The target was D-ribose pyranase from Lacticaseibacillus.

Target sequence: MKKGVLLNSQISAVVADMGHWDTLGIGDLGMPVPKGTKKIDLSVKMGTPDLITVLRTTLTELEIQRVFLASEMKTENPKQLASIKKTVGDVPIVFIPQMELQDKVANTKAFVRTGEASHYSNVILESGVTF

Starting minibinder sequence: SKEFEERMKMLMDKQAESMEEHKKELERIIKMAKSPKNLKEELEDFMEQLGKAMKYYERQYMKIFKAEMEELAKQ

Here is the predicted structure of the unmutated complex.
Amino acid sequence: MKKGVLLNSQISAVVADMGHWDTLGIGDLGMPVPKGTKKIDLSVKMGTPDLITVLRTTLTELEIQRVFLASEMKTENPKQLASIKKTVGDVPIVFIPQMELQDKVANTKAFVRTGEASHYSNVILESGVTF
Amino acid sequence: SKEFEERMKMLMDKQAESMEEHKKELERIIKMAKSPKNLKEELEDFMEQLGKAMKYYERQYMKIFKAEMEELAKQ
């Protein structure tokens, strides 16, 4: 079987194909995903899998340089924001309105839909380089 | 070199886009502040994220510069 922490084949394929500046979305059950954008639906039921589990697992294989989050998360979901900050560490976060975040999904290589049910629980990850 | 020039221009353009995004966030923070305490907390977080972004770009410029110095040393 595949070694390592990230075992999901669909996420693994996207990450392997991503170059510098390419983006990947990971988010909640309610995030609109435009037609034409690849959607990787991991949801099983409300809350499962949660955002942080999928995010942390993805970051074992993806070098990121920026994270885009909804500005609304600061007031409407501060607990999730704190968890995301801990998970991404020293990687800078850019806050933009939720509507702008939704627009950015159209330019992602894929959007990973989790079972996350808390509001505004969406991240857009911008790939850096390891060299 | 041409590779150096291209990498520098791309990085400068990306940094400019990043700074514009930070400017918009700062404007939203100031406009939407609920109290002096709330504004202070938002500004502290904003400065932290801006500082991380600046460190990222500094590292990227140094990588590009180091690569060019290595190429020049081969000539």

All structures and outcomes described here were predicted by computation, and none was measured.

## Variant 1: R28W

The R28W mutation, in the first helix of the binder, ranked worse than the starting design, which therefore remained the reference (the best design so far). Neither sequence could be placed reliably on the target, so the cost of exchanging a flexible cation for a bulky aromatic ring could not be traced to particular contacts.

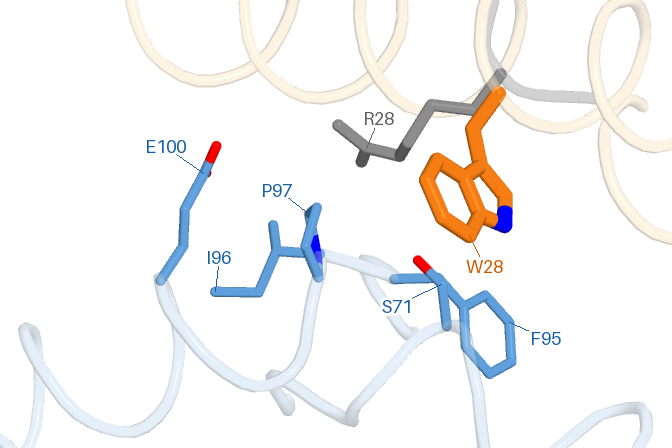
The binder's R28W mutation, with the old side chain in gray, the new one in orange, and target residues Ser71, Phe95, Ile96, Pro97 and Glu100 in blue. The close-ups each come from a single predicted structure, whose polar contacts are dashed; the text goes by what most predictions agree on, which may be fewer bonds.

## Variant 2: E25R

E25R, a charge reversal in the first helix, was predicted to impair binding and was discarded. The binding mode was uncertain both before and after the change. A preference for an acidic side chain here was plausible, but these models offered no contacts to support it.

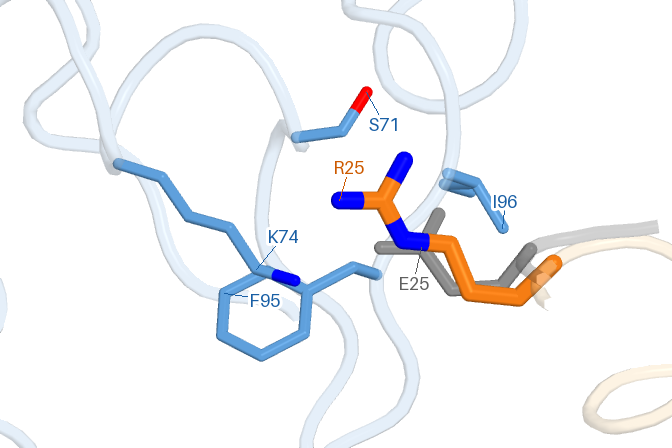
E25R on the binder, shown with Ser71, Lys74, Phe95 and Ile96 of the target.

## Variant 3: R28K

With R28K, the binder ranked worse, and the reference was unchanged. Again, no dependable complex was available to explain the result. Since lysine preserved the positive charge, charge alone seemed unlikely to account for the advantage of arginine over both of its replacements.

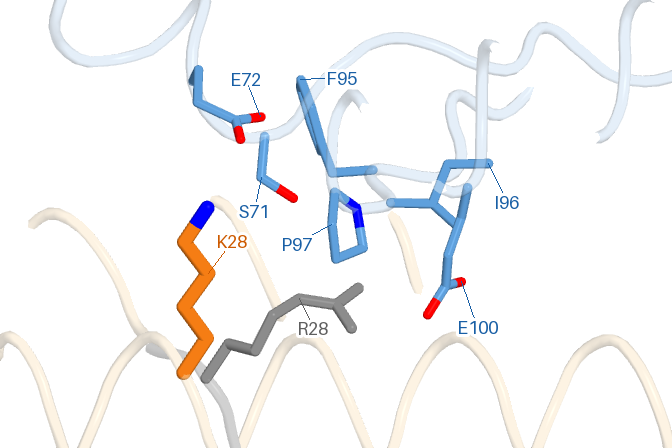
The R28K site beside target residues including Ser71, Glu72, Phe95 and Glu100.

## Variant 4: Y56W

Y56W, in the second helix, was predicted to improve binding and gave a new reference. Whereas the tyrosine design had no well-defined position on the target, this variant did, with Trp56 resting against target Trp21 and Gln65. The indole offers a broader nonpolar face than the tyrosine ring, and may have helped to anchor the helix at this patch.

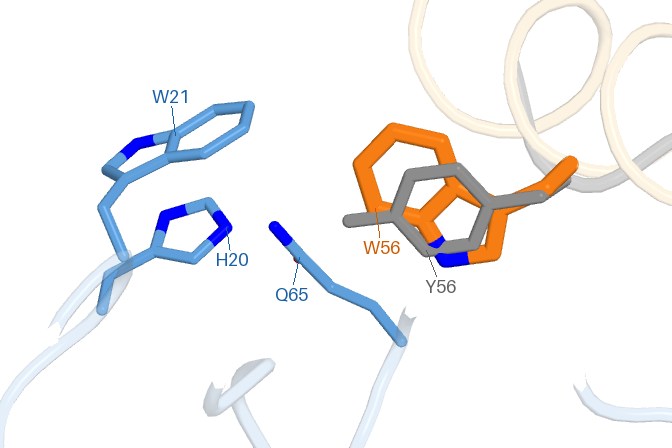
Y56W on the binder, with target His20, Trp21 and Gln65.

## Variant 5: E25L

The first-helix mutation E25L produced a large predicted loss and was rejected. In the reference, binder Glu25 formed a hydrogen bond to target Ser71 and a salt bridge with Lys74, while lying against Phe95. With leucine, the complex could no longer be modelled reliably. Neither leucine nor the arginine tried earlier can pair with a lysine as a carboxylate does, which suggested that the negative charge mattered here.

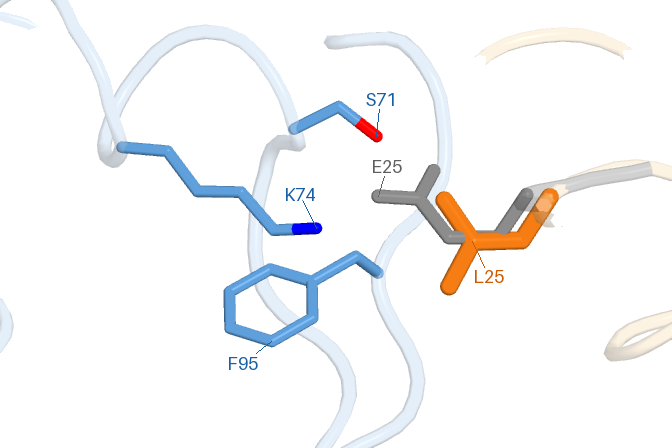
The E25L site and target residues Ser71, Lys74 and Phe95.

## Variant 6: S18V

S18V, in the first helix, left predicted binding essentially unchanged and was not adopted. Binder Ser18 only grazed target Arg66, whereas valine made fuller contact with it. The added nonpolar surface apparently brought no net benefit in this sequence background.

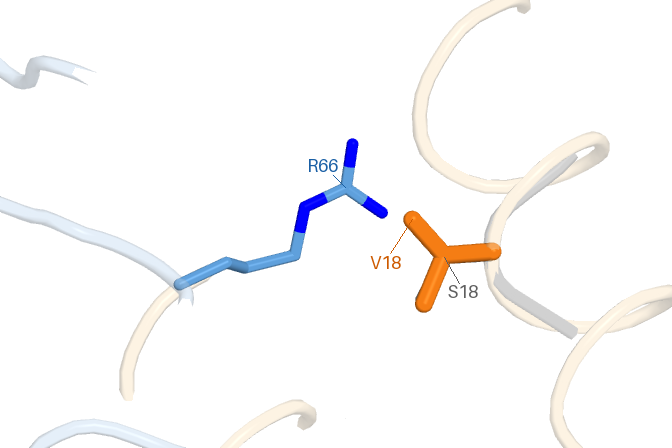
S18V on the binder, next to Arg66 of the target.

## Variant 7: S18K

At the same position, S18K ranked far worse than the reference, so serine stayed. The marginal contact with target Arg66 gave way to a model in which the binder's placement was uncertain. A long cationic side chain beside an arginine could have caused repulsion or crowding, both of which the small, neutral serine and valine would avoid.

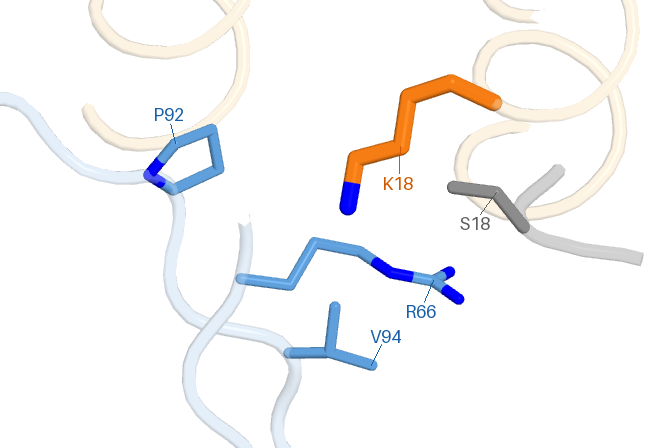
S18K shown with the target's Arg66, Pro92 and Val94.

## Variant 8: A53Q

A53Q, in the second helix, was expected to enhance affinity and was carried into the reference. Both alanine and glutamine lay against target Pro92, and no new interaction partner appeared. The longer side chain may have covered the proline ring more fully, but the contacts did not clearly explain the gain.

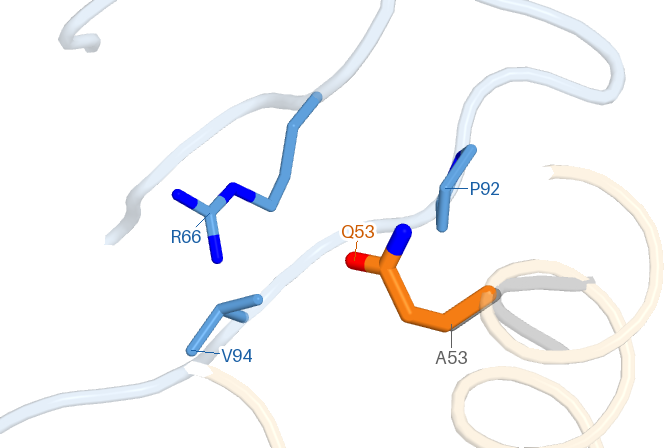
The binder's A53Q mutation near target Arg66, Pro92 and Val94.

## Variant 9: H22Y

Introducing H22Y into the first helix gave a predicted gain, and this variant became the reference. Binder His22 had scarcely reached target Val94. Tyrosine settled against that valine and formed a hydrogen bond to the backbone of target Ile93, while binder Ser18 gained a hydrogen bond to target Arg66. The greater reach of tyrosine probably suited this target strand, which offered both a nonpolar side chain for the ring and a backbone partner for the hydroxyl.

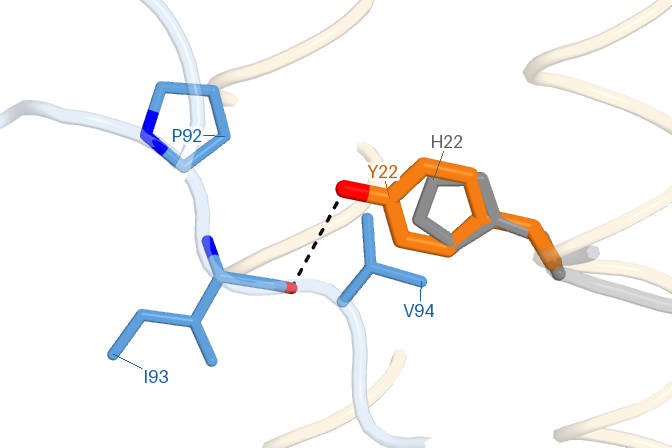
H22Y alongside Pro92, Ile93 and Val94 of the target.

## Variant 10: K14F

K14F, in the first helix, was expected to reduce affinity and was not retained. Binder Lys14 lay against target Trp21. Phenylalanine kept that contact and also reached target Arg66, which gained a salt bridge with binder Glu17. However, binder Ser18 lost its hydrogen bond to Arg66, and binder Trp56 lost contact with Trp21. The new ring thus appeared to disturb interactions worth more than those it added.

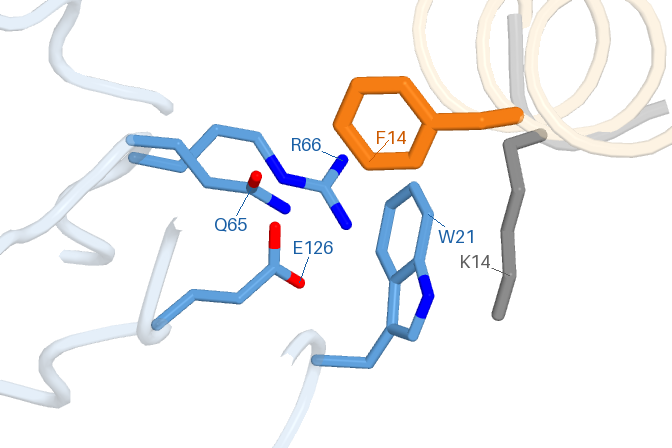
The K14F site with target Trp21, Gln65, Arg66 and Glu126.

## Variant 11: K14W

K14W was predicted to impair binding severely, leaving the reference as it was. Where lysine had contacted target Trp21, tryptophan yielded no trustworthy arrangement of the complex. Together, the two aromatic variants suggested that a slender, flexible chain fitted beside the target indole more easily than a rigid ring, and that the penalty grew with ring size.

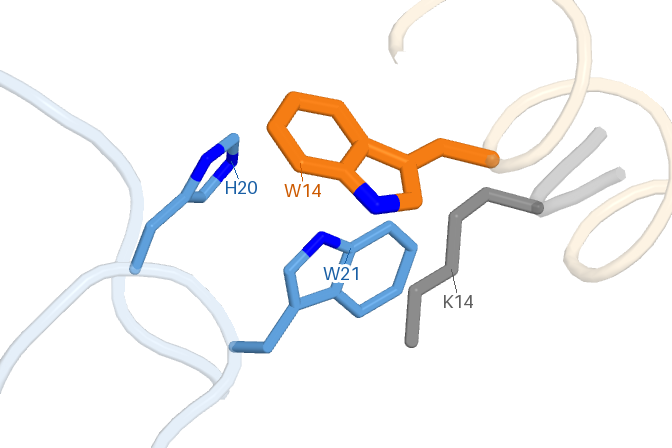
K14W on the binder, beside target His20 and Trp21.

## Variant 12: S18V

S18V, now made in a background containing Gln53 and Tyr22, ranked better and entered the reference. Valine gave up the serine's hydrogen bond to target Arg66 and rested against that side chain instead, while binder Gln53 gained a hydrogen bond to it. The arginine therefore kept a polar partner and acquired a nonpolar neighbour. Alanine at position 53 could not have supplied that bond, which may explain why the same mutation had earlier been neutral.

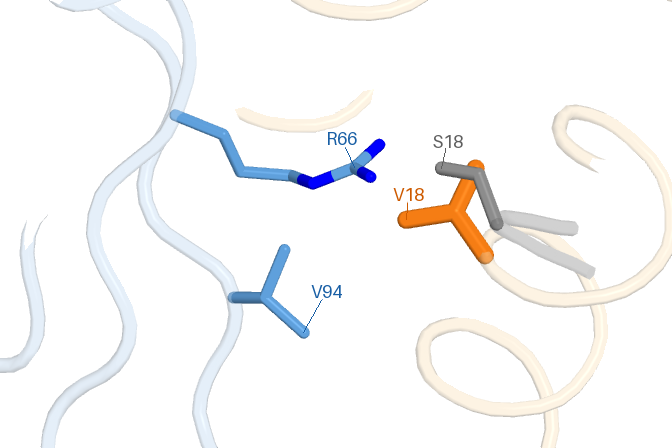
S18V shown with Arg66 and Val94 of the target.

## Variant 13: W56N

A large predicted loss followed from W56N in the second helix, and tryptophan was kept. Binder Trp56 had contacted both Trp21 and Gln65 of the target, but asparagine only brushed Gln65. Consistent with the earlier advantage of tryptophan over tyrosine, this site seemed to reward a broad aromatic surface that a short amide could not provide.

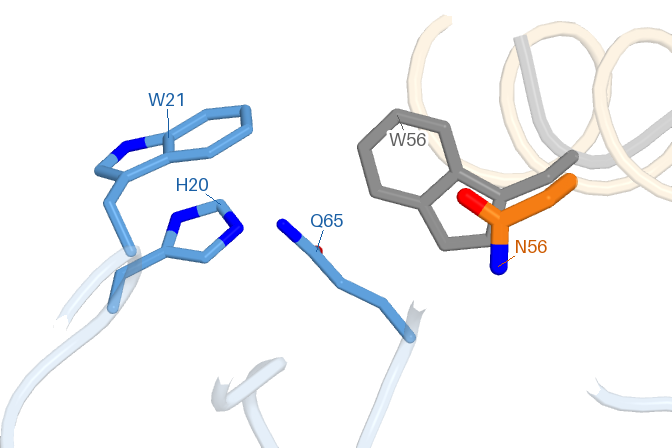
The W56N site with the target's His20, Trp21 and Gln65.

## Variant 14: K63P

The second-helix mutation K63P ranked far worse and was discarded. Binder Lys63 had formed a hydrogen bond to the backbone of Phe131, the last residue of the target chain, whereas proline made no persistent target contact. Proline also lacks the amide hydrogen needed for helical hydrogen bonding, so the loss could have reflected a distorted helix, the missing contact, or both.

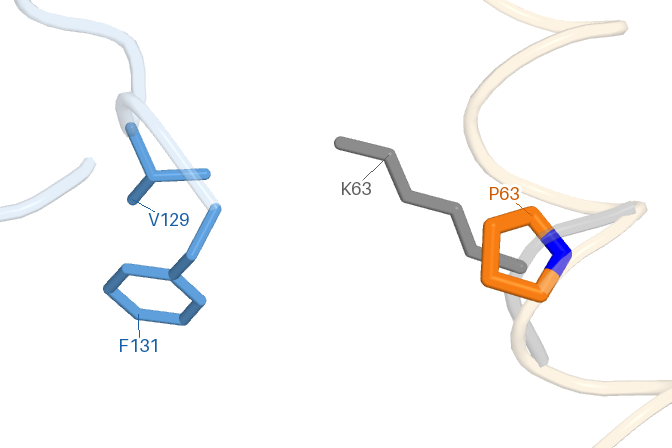
K63P on the binder, with target Val129 and Phe131.

## Variant 15: E21L

E21L, in the first helix, was predicted to improve binding and was incorporated into the reference. Binder Glu21 had touched target Val94 but sat close to the similarly charged target Glu100. Leucine contacted both Val94 and Ile96, probably relieving repulsion while better matching this nonpolar patch.

Neighbouring contacts also shifted. Binder Val18 now reached target Val94. Binder Arg28 lost its contact with target Pro97 and its hydrogen bond to the Phe95 backbone, and moved against target Ser71, near the positive charge of Lys74. Any cost of this rearrangement appeared to be outweighed.

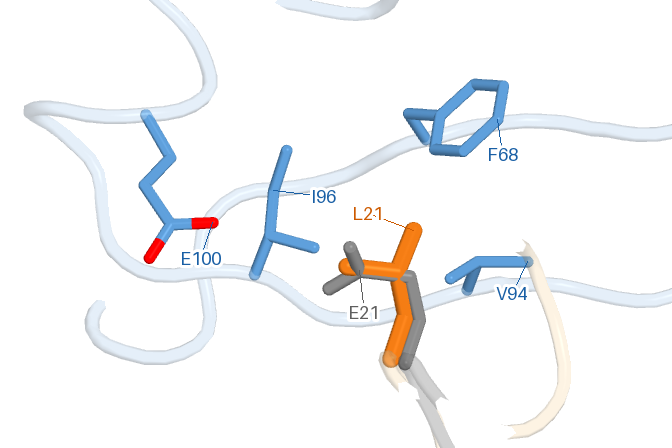
E21L among target residues Phe68, Val94, Ile96 and Glu100.

## Variant 16: K52Y

With K52Y in the second helix, the variant ranked about level with the reference and did not replace it. Both side chains lay against target Asp90 and Pro92, but only lysine formed a hydrogen bond to the backbone of target Gly89. Either that bond contributed little, or the aromatic ring's contact with the loop compensated for its loss.

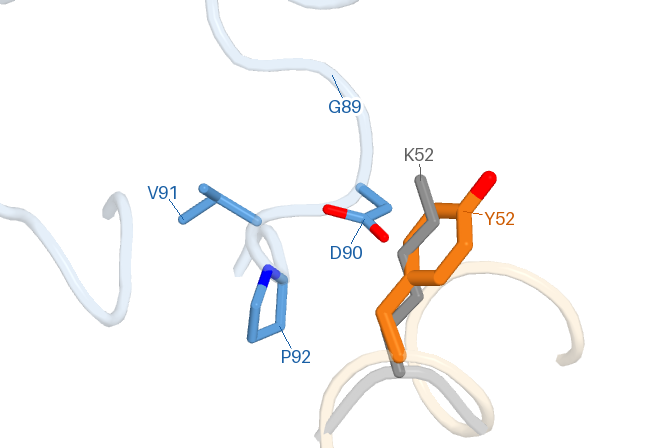
K52Y beside target Gly89, Asp90, Val91 and Pro92.

## Variant 17: Q49F

Q49F, also in the second helix, was expected to reduce affinity sharply and was rejected. Binder Gln49 had rested on target Ile93 and formed a hydrogen bond to its backbone, whereas the variant had no reliably defined binding mode. Phenylalanine cannot make that bond, and its bulk may also have prevented a close approach to the target strand.

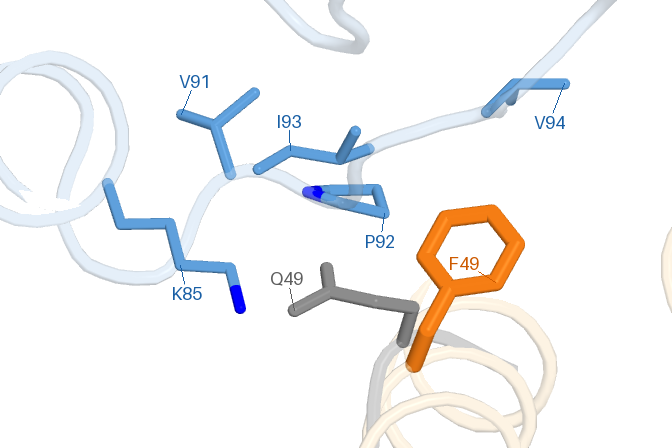
The Q49F variant superimposed on the earlier design's pose, with target Lys85, Val91, Pro92, Ile93 and Val94.

## The final design and the preferences of the target

The best design overall was variant 15, which combined S18V, E21L, H22Y, A53Q and Y56W. It ranked far better than the starting design, and its interface was predicted with confidence.

Final sequence: SKEFEERMKMLMDKQAEVMELYKKELERIIKMAKSPKNLKEELEDFMEQLGKQMKWYERQYMKIFKAEMEELAKQ

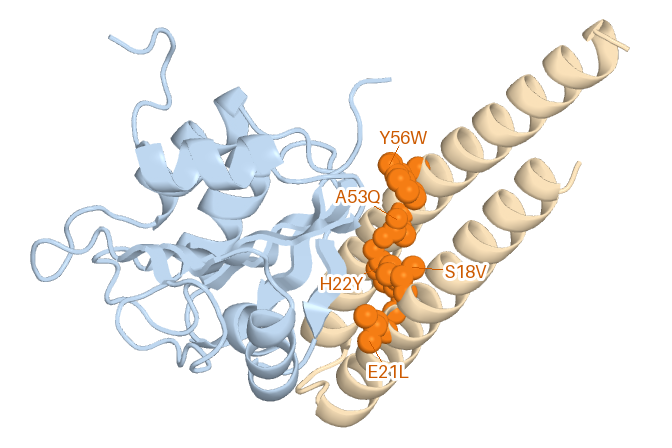
The whole final complex, with the target in pale blue, the binder in pale orange and the side chains that differ from the start as orange spheres.

The predictions favored a binder that combined nonpolar contact with backbone hydrogen bonding along the target strand from Ile93 to Ile96. Binder Leu21 and Tyr22 covered target Val94, joined by Val18, which helped only in the later background. Binder Tyr22 and Gln49 both bonded to the Ile93 backbone. At target Trp21, a large aromatic residue was preferred at binder position 56 and a flexible lysine at position 14, with binder Met10 and Leu11 completing the patch.

Around these regions, the favored side chains were complementary polar ones: binder Glu25 for target Ser71 and Lys74, Gln53 for target Arg66, and Lys63 for the backbone of target Phe131. Binder Glu42 and Asp45 formed salt bridges with target Lys74 and Lys85, respectively, and binder Tyr57 bonded to Arg66, although no variant tested these three positions.

The predictions disfavored like charges near target Arg66 or Glu100, aromatic rings at binder position 14, a small polar residue at 56, proline at 63, and hydrophobic replacements for the hydrogen-bonding side chains at 25 and 49.